How does an antibody grip a surface that is both greasy and charged? This site on virB7, a putative type IV secretion lipoprotein from Ignavibacteriota, sets exposed phenylalanines among acidic and amide side chains, so a binder must cover rings without stranding polar groups.

Target sequence: MKRIILLLFALLLVTSCSKKEEKFEAFGAEAFAFDIGDGTAEVNATVRVKGFTQTEKDNIYKAAVAYEVDLVKPDSTIRKSVFKFIQKDEKNEPINDVALDTQFSLDSTYKAGTYTLIYRIADKNSDNTLETKVNFDLEW

Starting antibody Fv: VH: QVQLVQSGAEVKKPGASVKVSCKASGYTFTLVRAHWVRQAPGQGLEWMGEISLRNGKTNYNEKFNTRVTMTRDTSTSTVYMELSSLRSEDTAVYYCVLREPNTVNELLFYWGQGTTVTVSS VL: DIQLTQSPSFLSASVGDRVTITCSASTSKGLVEWYQQKPGKAPKLLIYTNKILESGVPSRFSGSGSGTEFTLTISSLQPEDFATYYCHQKYYKHSTFGQGTKLEIK

The two are predicted to dock like this:
Amino acid sequence: MKRIILLLFALLLVTSCSKKEEKFEAFGAEAFAFDIGDGTAEVNATVRVKGFTQTEKDNIYKAAVAYEVDLVKPDSTIRKSVFKFIQKDEKNEPINDVALDTQFSLDSTYKAGTYTLIYRIADKNSDNTLETKVNFDLEW
Amino acid sequence: QVQLVQSGAEVKKPGASVKVSCKASGYTFTLVRAHWVRQAPGQGLEWMGEISLRNGKTNYNEKFNTRVTMTRDTSTSTVYMELSSLRSEDTAVYYCVLREPNTVNELLFYWGQGTTVTVSS
Amino acid sequence: DIQLTQSPSFLSASVGDRVTITCSASTSKGLVEWYQQKPGKAPKLLIYTNKILESGVPSRFSGSGSGTEFTLTISSLQPEDFATYYCHQKYYKHSTFGQGTKLEIK
Repeated sequence: MKRIILLLFALLLVTSCSKKEEKFEAFGAEAFAFDIGDGTAEVNATVRVKGFTQTEKDNIYKAAVAYEVDLVKPDSTIRKSVFKFIQKDEKNEPINDVALDTQFSLDSTYKAGTYTLIYRIADKNSDNTLETKVNFDLEW
Repeated sequence: QVQLVQSGAEVKKPGASVKVSCKASGYTFTLVRAHWVRQAPGQGLEWMGEISLRNGKTNYNEKFNTRVTMTRDTSTSTVYMELSSLRSEDTAVYYCVLREPNTVNELLFYWGQGTTVTVSS
Repeated sequence: DIQLTQSPSFLSASVGDRVTITCSASTSKGLVEWYQQKPGKAPKLLIYTNKILESGVPSRFSGSGSGTEFTLTISSLQPEDFATYYCHQKYYKHSTFGQGTKLEIK
């Protein structure tokens, strides 16, 4: 029993003694809604992420970041999964950040007001996840 | 399974008008916009304008604003582009494009086969 | 007034090459699409929303960029990829195409 506990503790210490890595975090969030004039609004949004794990082989760097976006309406009700994607990037140099571009439409049943996008983000090359929000105003 | 079938090739004289049709099949005509794009021989793509299939509201490229008319017939799932006062430089292939927002992060894009319009004396 | 500047206008490359085509926009509010066109055919959508690959498009095609600078990359050029490529930006009521990039066999 003591040896098993010691091995588990030593394993935890080894995993915590890795080199310093950039924190997995989101930044630069923007969202815009545009009344197209035919009873629809187009929503364009983006969030940038950095600190994801990259794989490297022969100077080719690859990243994979999954995201799913939920919409919070002005009355606080939620429409789940208005957008989802796995953003894969490949460069011949280290990847500094990636943009999680998002586009969807709203019809005229959506009332004017302030909406919130909730980004649920997962690094596919690690166990890291994060959540971030961005607001937009809808006017008709 | 969505198909866009455009009307056949046209030969016109300068000063005439042409009306190109684009019929959609295998599709429900709801929250869709139709665009018209043309391409002169050896040239790039040129956006001409768009029409909402829901309410008929149009938005034209200023270059064509005085000569282009776009209409739709929801009962036949057909859109039309009419270009008047034709000139030789209007010789081009004319494409209809249906664009549909969807509920799961896909923008659906359907291109017609193109309609050749030749304007010659 | 949206401006969309595509570069280069002409590119000569060999099968197996990695090629890159760039597109510069005058506004950051729009999203970019990439089209491939072969002679006598309608344009074919490759990429939309800057980076999303259209269904049935080979994975050697990729889109990158955000804001005002966008890139189409073909990771290993195939014989069927020799075509003209267009970027397109739609922002609100504005729509414009880049002038095109003709990709020819070296």

All structures and outcomes here come from computation, and none from experiment. Numbering runs sequentially along each chain. Antibody residues are marked VH or VL, and unmarked ones belong to the target.

What does VL Gly30Asn do at a glycine that only grazes the target's Asn44?

Prediction: The change is neutral, and the parent sequence, meaning the best design so far, stays. The asparagine rests against Phe34 and hydrogen bonds appear elsewhere, but added contacts do not guarantee a gain.

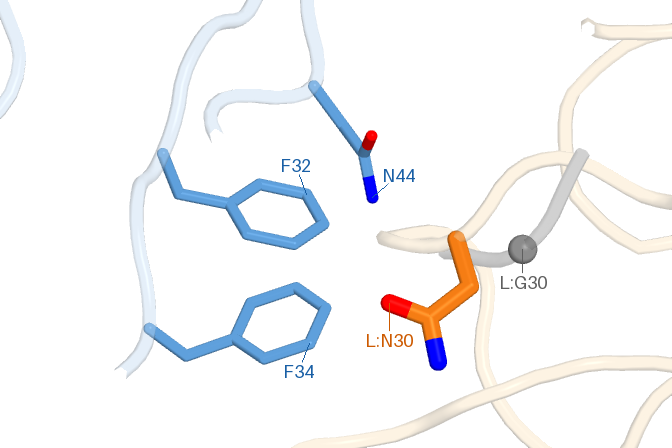
VL Gly30Asn, with the old residue in gray, the new in orange and target Phe32, Phe34 and Asn44 in blue. In every panel, a dashed line is a polar contact in that particular model; the description keeps to bonds found in a majority of the models.

What happens when VL Tyr92Val removes a ring that lies against Phe34 and Asp35?

Prediction: Binding is expected to hold steady, and the change is not kept. Valine loses Asp35 but still reaches Phe34, which may be the contact that counts.

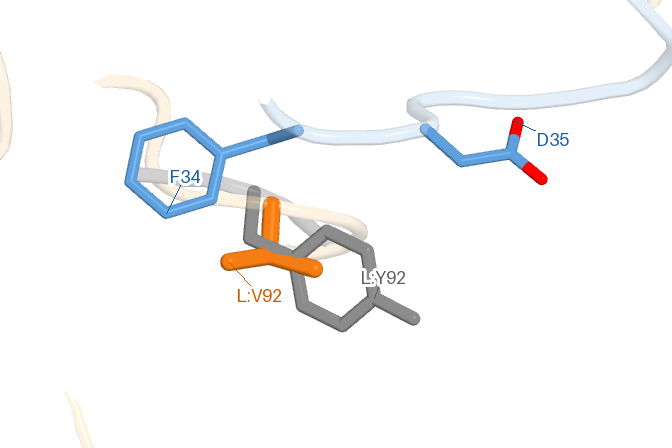
VL Tyr92Val beside target Phe34 and Asp35.

How do VH Arg54Met, VH Val104Ala and VL Ile52Val fare together? The arginine skims the Asp38 loop, the valine has no steady partner, and the isoleucine sits on Phe83 and Phe85.

Prediction: This design destabilizes the modelled complex and is dropped. The methionine and alanine make little or no contact, while VL Val52 retains only Phe85. Thinner cover over the two rings is a plausible cause, though no change is isolated.

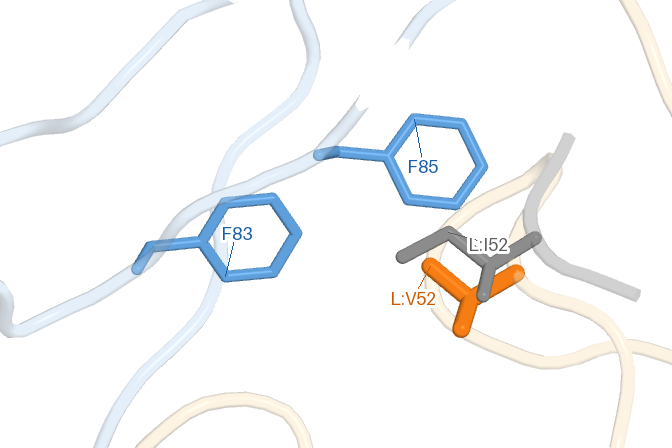
VL Ile52Val beside target Phe83 and Phe85.

What about VH Thr103Val with VL Asn50Thr and VL Tyr92Arg? The original threonine has no lasting contact, the asparagine hydrogen-bonds to Asp101, and the tyrosine meets Phe34 and Asp35.

Prediction: The trio is strongly deleterious and is discarded. The antibody can no longer be placed reliably on the target, so there are no contacts to explain the loss.

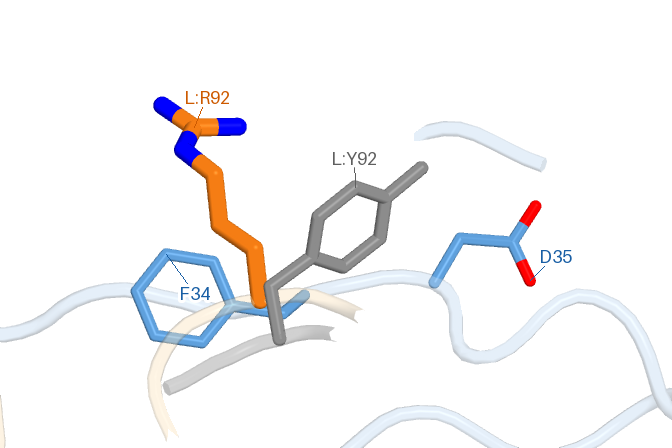
VL Tyr92Arg, shown with target Phe34 and Asp35.

What follows from VH Arg33Val, given that the arginine leans on Ile36 and forms a salt bridge with Asp38?

Prediction: The effect is neutral, so arginine stays. Valine still touches Asp38, and a new salt bridge from VH Arg99 to Glu42 may offset the lost one.

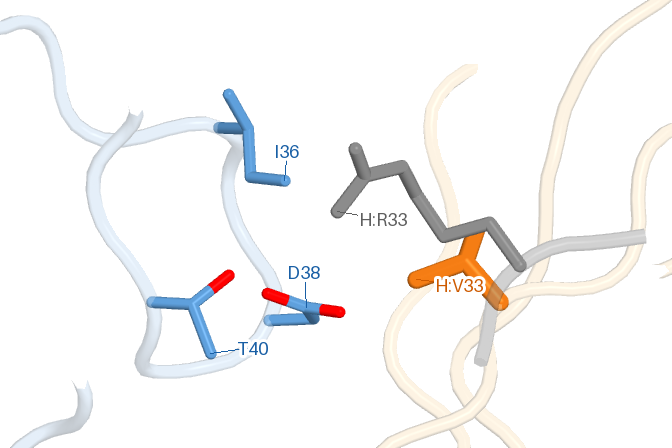
VH Arg33Val near target Ile36, Asp38 and Thr40.

How does VL Leu31Phe play out where leucine nestles against Asn44 and Gln103?

Prediction: It is expected to boost binding, and it enters the parent sequence. Phenylalanine keeps both partners and adds Asp101, while VL Thr49 gains a hydrogen bond to Gln103. A broad, flat ring probably covers these strands better than leucine, polar though they are.

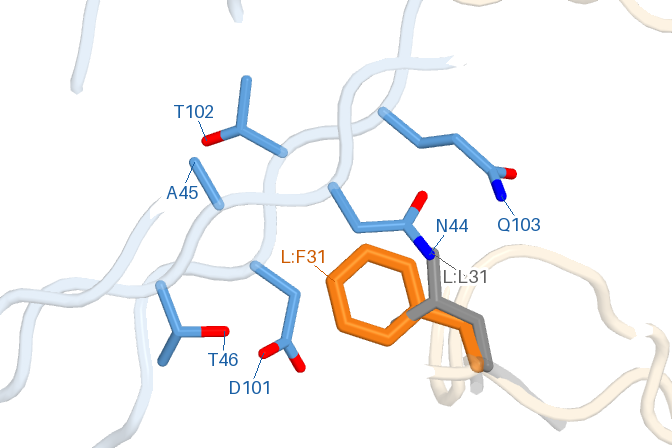
VL Leu31Phe among target Asn44, Asp101, Gln103 and their neighbors.

What comes of combining VH Leu31Pro, VH Asn102Tyr and VL Tyr91Glu? The leucine has no steady contact, the asparagine bonds backbone to backbone with Ser105, and the VL tyrosine touches Phe34.

Prediction: Together they are neutral, and none is kept. VH Tyr102 adds contacts with Gln103 and Phe104 and retains a backbone bond to Ser105. Proline remains unengaged, and glutamate meets Phe34. A charge beside that ring might cancel a gain elsewhere.

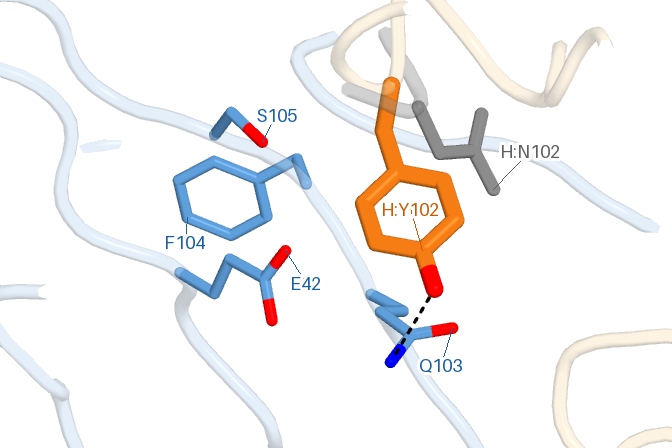
VH Asn102Tyr with target Glu42, Gln103, Phe104 and Ser105.

Does it matter if VL Tyr92Phe takes the hydroxyl off a ring that touches Phe34?

Prediction: Computed binding is about the same, and tyrosine stays. Phenylalanine preserves the Phe34 contact, as valine did, suggesting that a nonpolar surface suffices here.

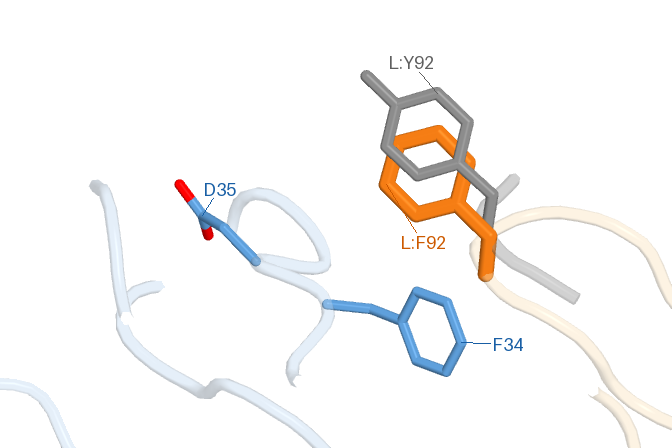
VL Tyr92Phe beside target Phe34 and Asp35.

What does VL Asn50Thr do alone, replacing the asparagine that hydrogen-bonds to Asp101?

Prediction: Modelled binding diminishes, and the change is rejected. Threonine scarcely reaches Asp101, probably because its hydroxyl sits closer to the backbone than the amide did. This change may account for part of the earlier trio's large loss.

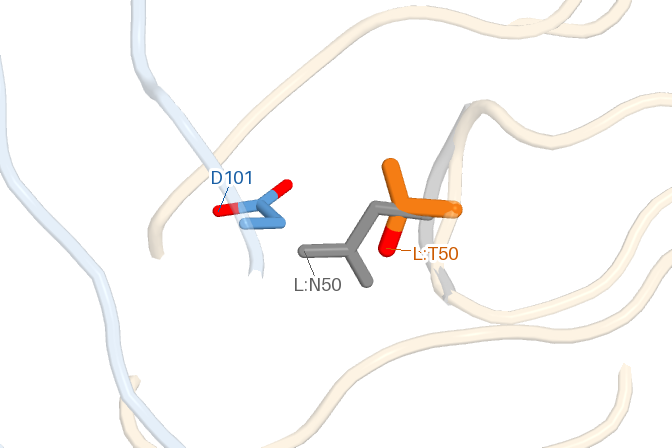
VL Asn50Thr beside target Asp101.

How does the complex respond to VH Asn55Tyr, at an asparagine resting on Asp38?

Prediction: The swap is neutral and is left behind. Tyrosine rests on the same residue, and its extra bulk apparently finds nothing more to cover.

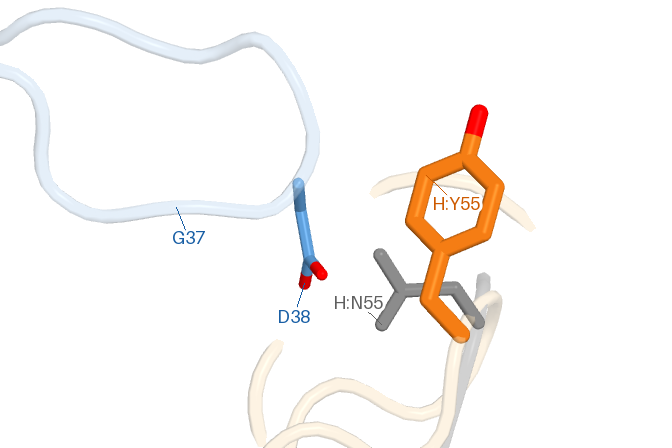
VH Asn55Tyr near target Gly37 and Asp38.

What is the effect of VH Pro101Leu, at a CDR-H3 proline that contacts Thr40?

Prediction: It stabilizes the modelled complex and joins the parent sequence. Leucine lies against Glu42, Gln103 and Phe104, and its backbone hydrogen-bonds to Ser105. Salt bridges also form from VH Arg99 to Glu42 and from VH Arg54 to Asp38. Longer reach and a backbone freed from proline's ring may both help the loop settle.

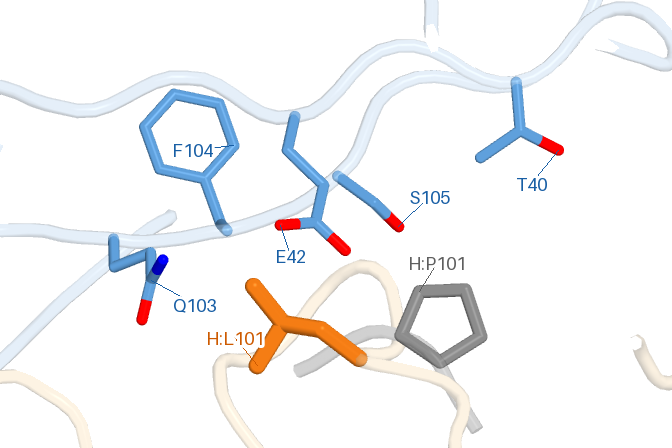
VH Pro101Leu with target Thr40, Glu42, Gln103, Phe104 and Ser105.

Where do VH Thr103Glu, VH Asn105Gly and VL Tyr91Leu lead? The threonine's backbone bonds to Arg79 and Ser105, the asparagine touches Phe83 and bonds to the Gln103 backbone, and the tyrosine meets Phe34.

Prediction: The set is beneficial, and all three changes carry forward. Glutamate keeps the backbone bonds and now lies against Arg79, glycine makes only glancing contact, and leucine holds Phe34. An acid near Arg79 and a more pliable loop could each help, but the credit cannot be divided.

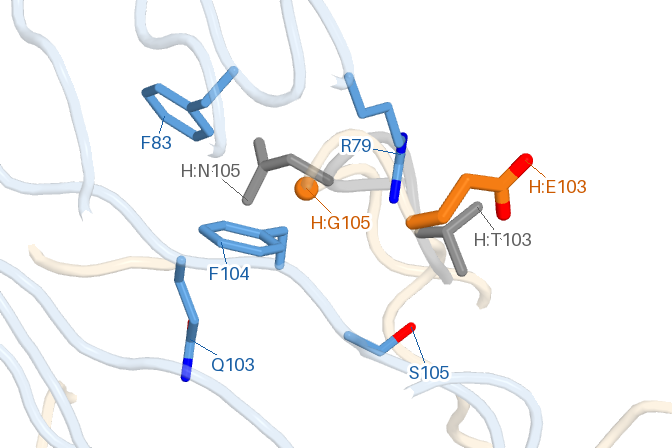
VH Thr103Glu and VH Asn105Gly with target Arg79, Phe83, Gln103, Phe104 and Ser105.

What happens when VH Arg99His replaces the arginine paired with Glu42?

Prediction: The outcome is neutral, and the parent sequence stands. Histidine has no steady contact, but VH Arg33 and VL Lys90 form salt bridges with Glu42, apparently filling in.

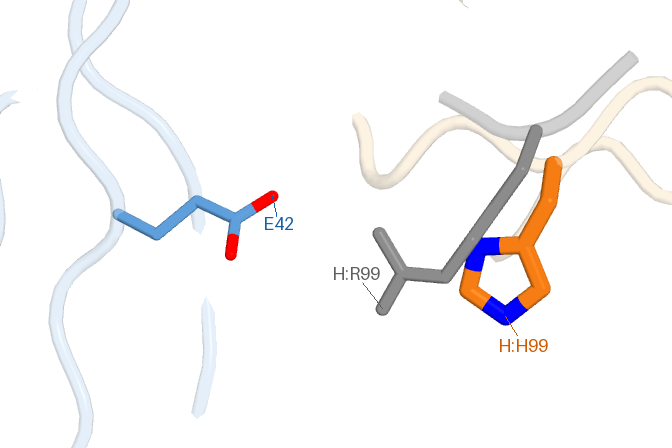
VH Arg99His near target Glu42.

How does a design with VH Arg33Gln, VL Phe31Val and VL Lys93Ser compare? The arginine engages Ile36 and Asp38, the phenylalanine spans Asn44 and Asp101 through Gln103, and the lysine touches Ile36.

Prediction: It is expected to diminish binding and is set aside. Glutamine and valine only brush the target, while serine bonds to the Ile36 backbone. Since valine was tolerated in place of VH Arg33, the lost ring is the likelier cause, though this is unproven.

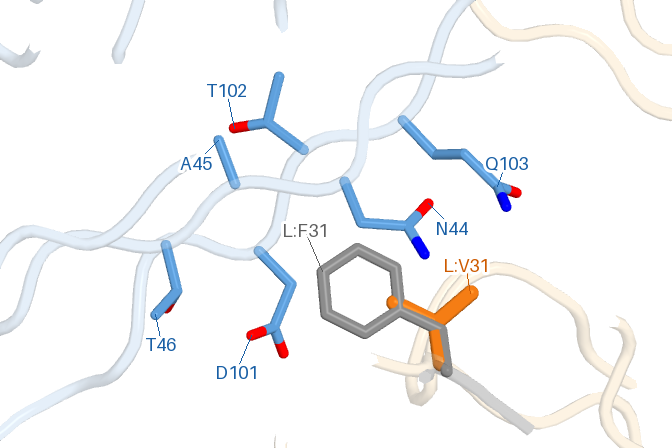
VL Phe31Val among target Asn44, Asp101, Gln103 and their neighbors.

What does VH Arg54Gln do at an arginine that now only skims Asp38?

Prediction: It is neutral and is not adopted. Glutamine is just as loosely engaged, so the position seems to contribute little.

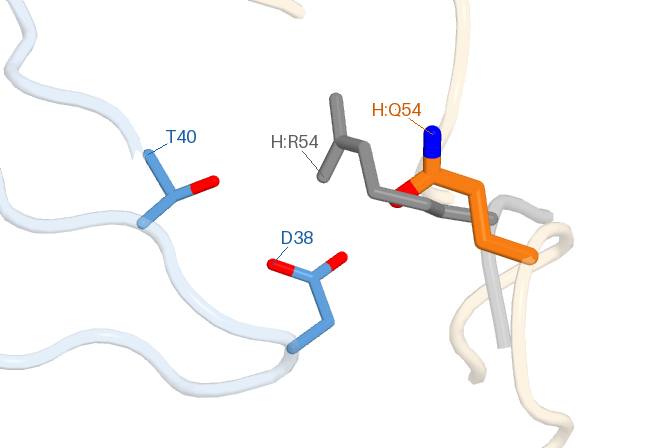
VH Arg54Gln near target Asp38 and Thr40.

The best design overall carries VH Pro101Leu, VH Thr103Glu, VH Asn105Gly, VL Leu31Phe and VL Tyr91Leu. It is predicted to bind far better than the start, with a confidently modelled interface.

Final sequence: VH: QVQLVQSGAEVKKPGASVKVSCKASGYTFTLVRAHWVRQAPGQGLEWMGEISLRNGKTNYNEKFNTRVTMTRDTSTSTVYMELSSLRSEDTAVYYCVLRELNEVGELLFYWGQGTTVTVSS VL: DIQLTQSPSFLSASVGDRVTITCSASTSKGFVEWYQQKPGKAPKLLIYTNKILESGVPSRFSGSGSGTEFTLTISSLQPEDFATYYCHQKLYKHSTFGQGTKLEIK

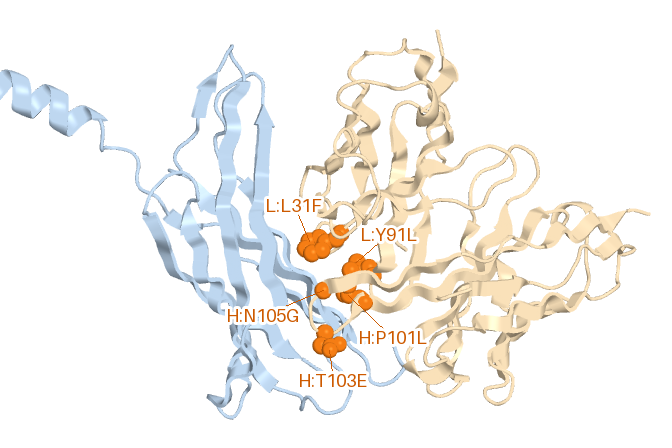
The final complex, with the target in pale blue, the antibody in pale orange and the changed side chains as orange spheres.

For this target, the predictions most clearly favor an aromatic ring at VL 31, over Asn44 and Asp101 through Gln103, and leucine at VH 101, against Glu42, Gln103 and Phe104. They favor a CDR-H3 backbone that bonds to Arg79 and Ser105, with VH Glu103, VH Gly105 and VL Leu91 supported only as a set. They also favor keeping the amide of VL Asn50 on Asp101 and, less certainly, the full bulk of VL Ile52 over Phe83 and Phe85.

There is more latitude at VL 92, where several nonpolar side chains can cover Phe34, and among the arginines near Asp38 and Glu42, which can be replaced singly without predicted cost. What the predictions discourage is threonine at VL 50, especially alongside VL Arg92 and VH Val103, and combinations that shrink VL 31 or VL 52.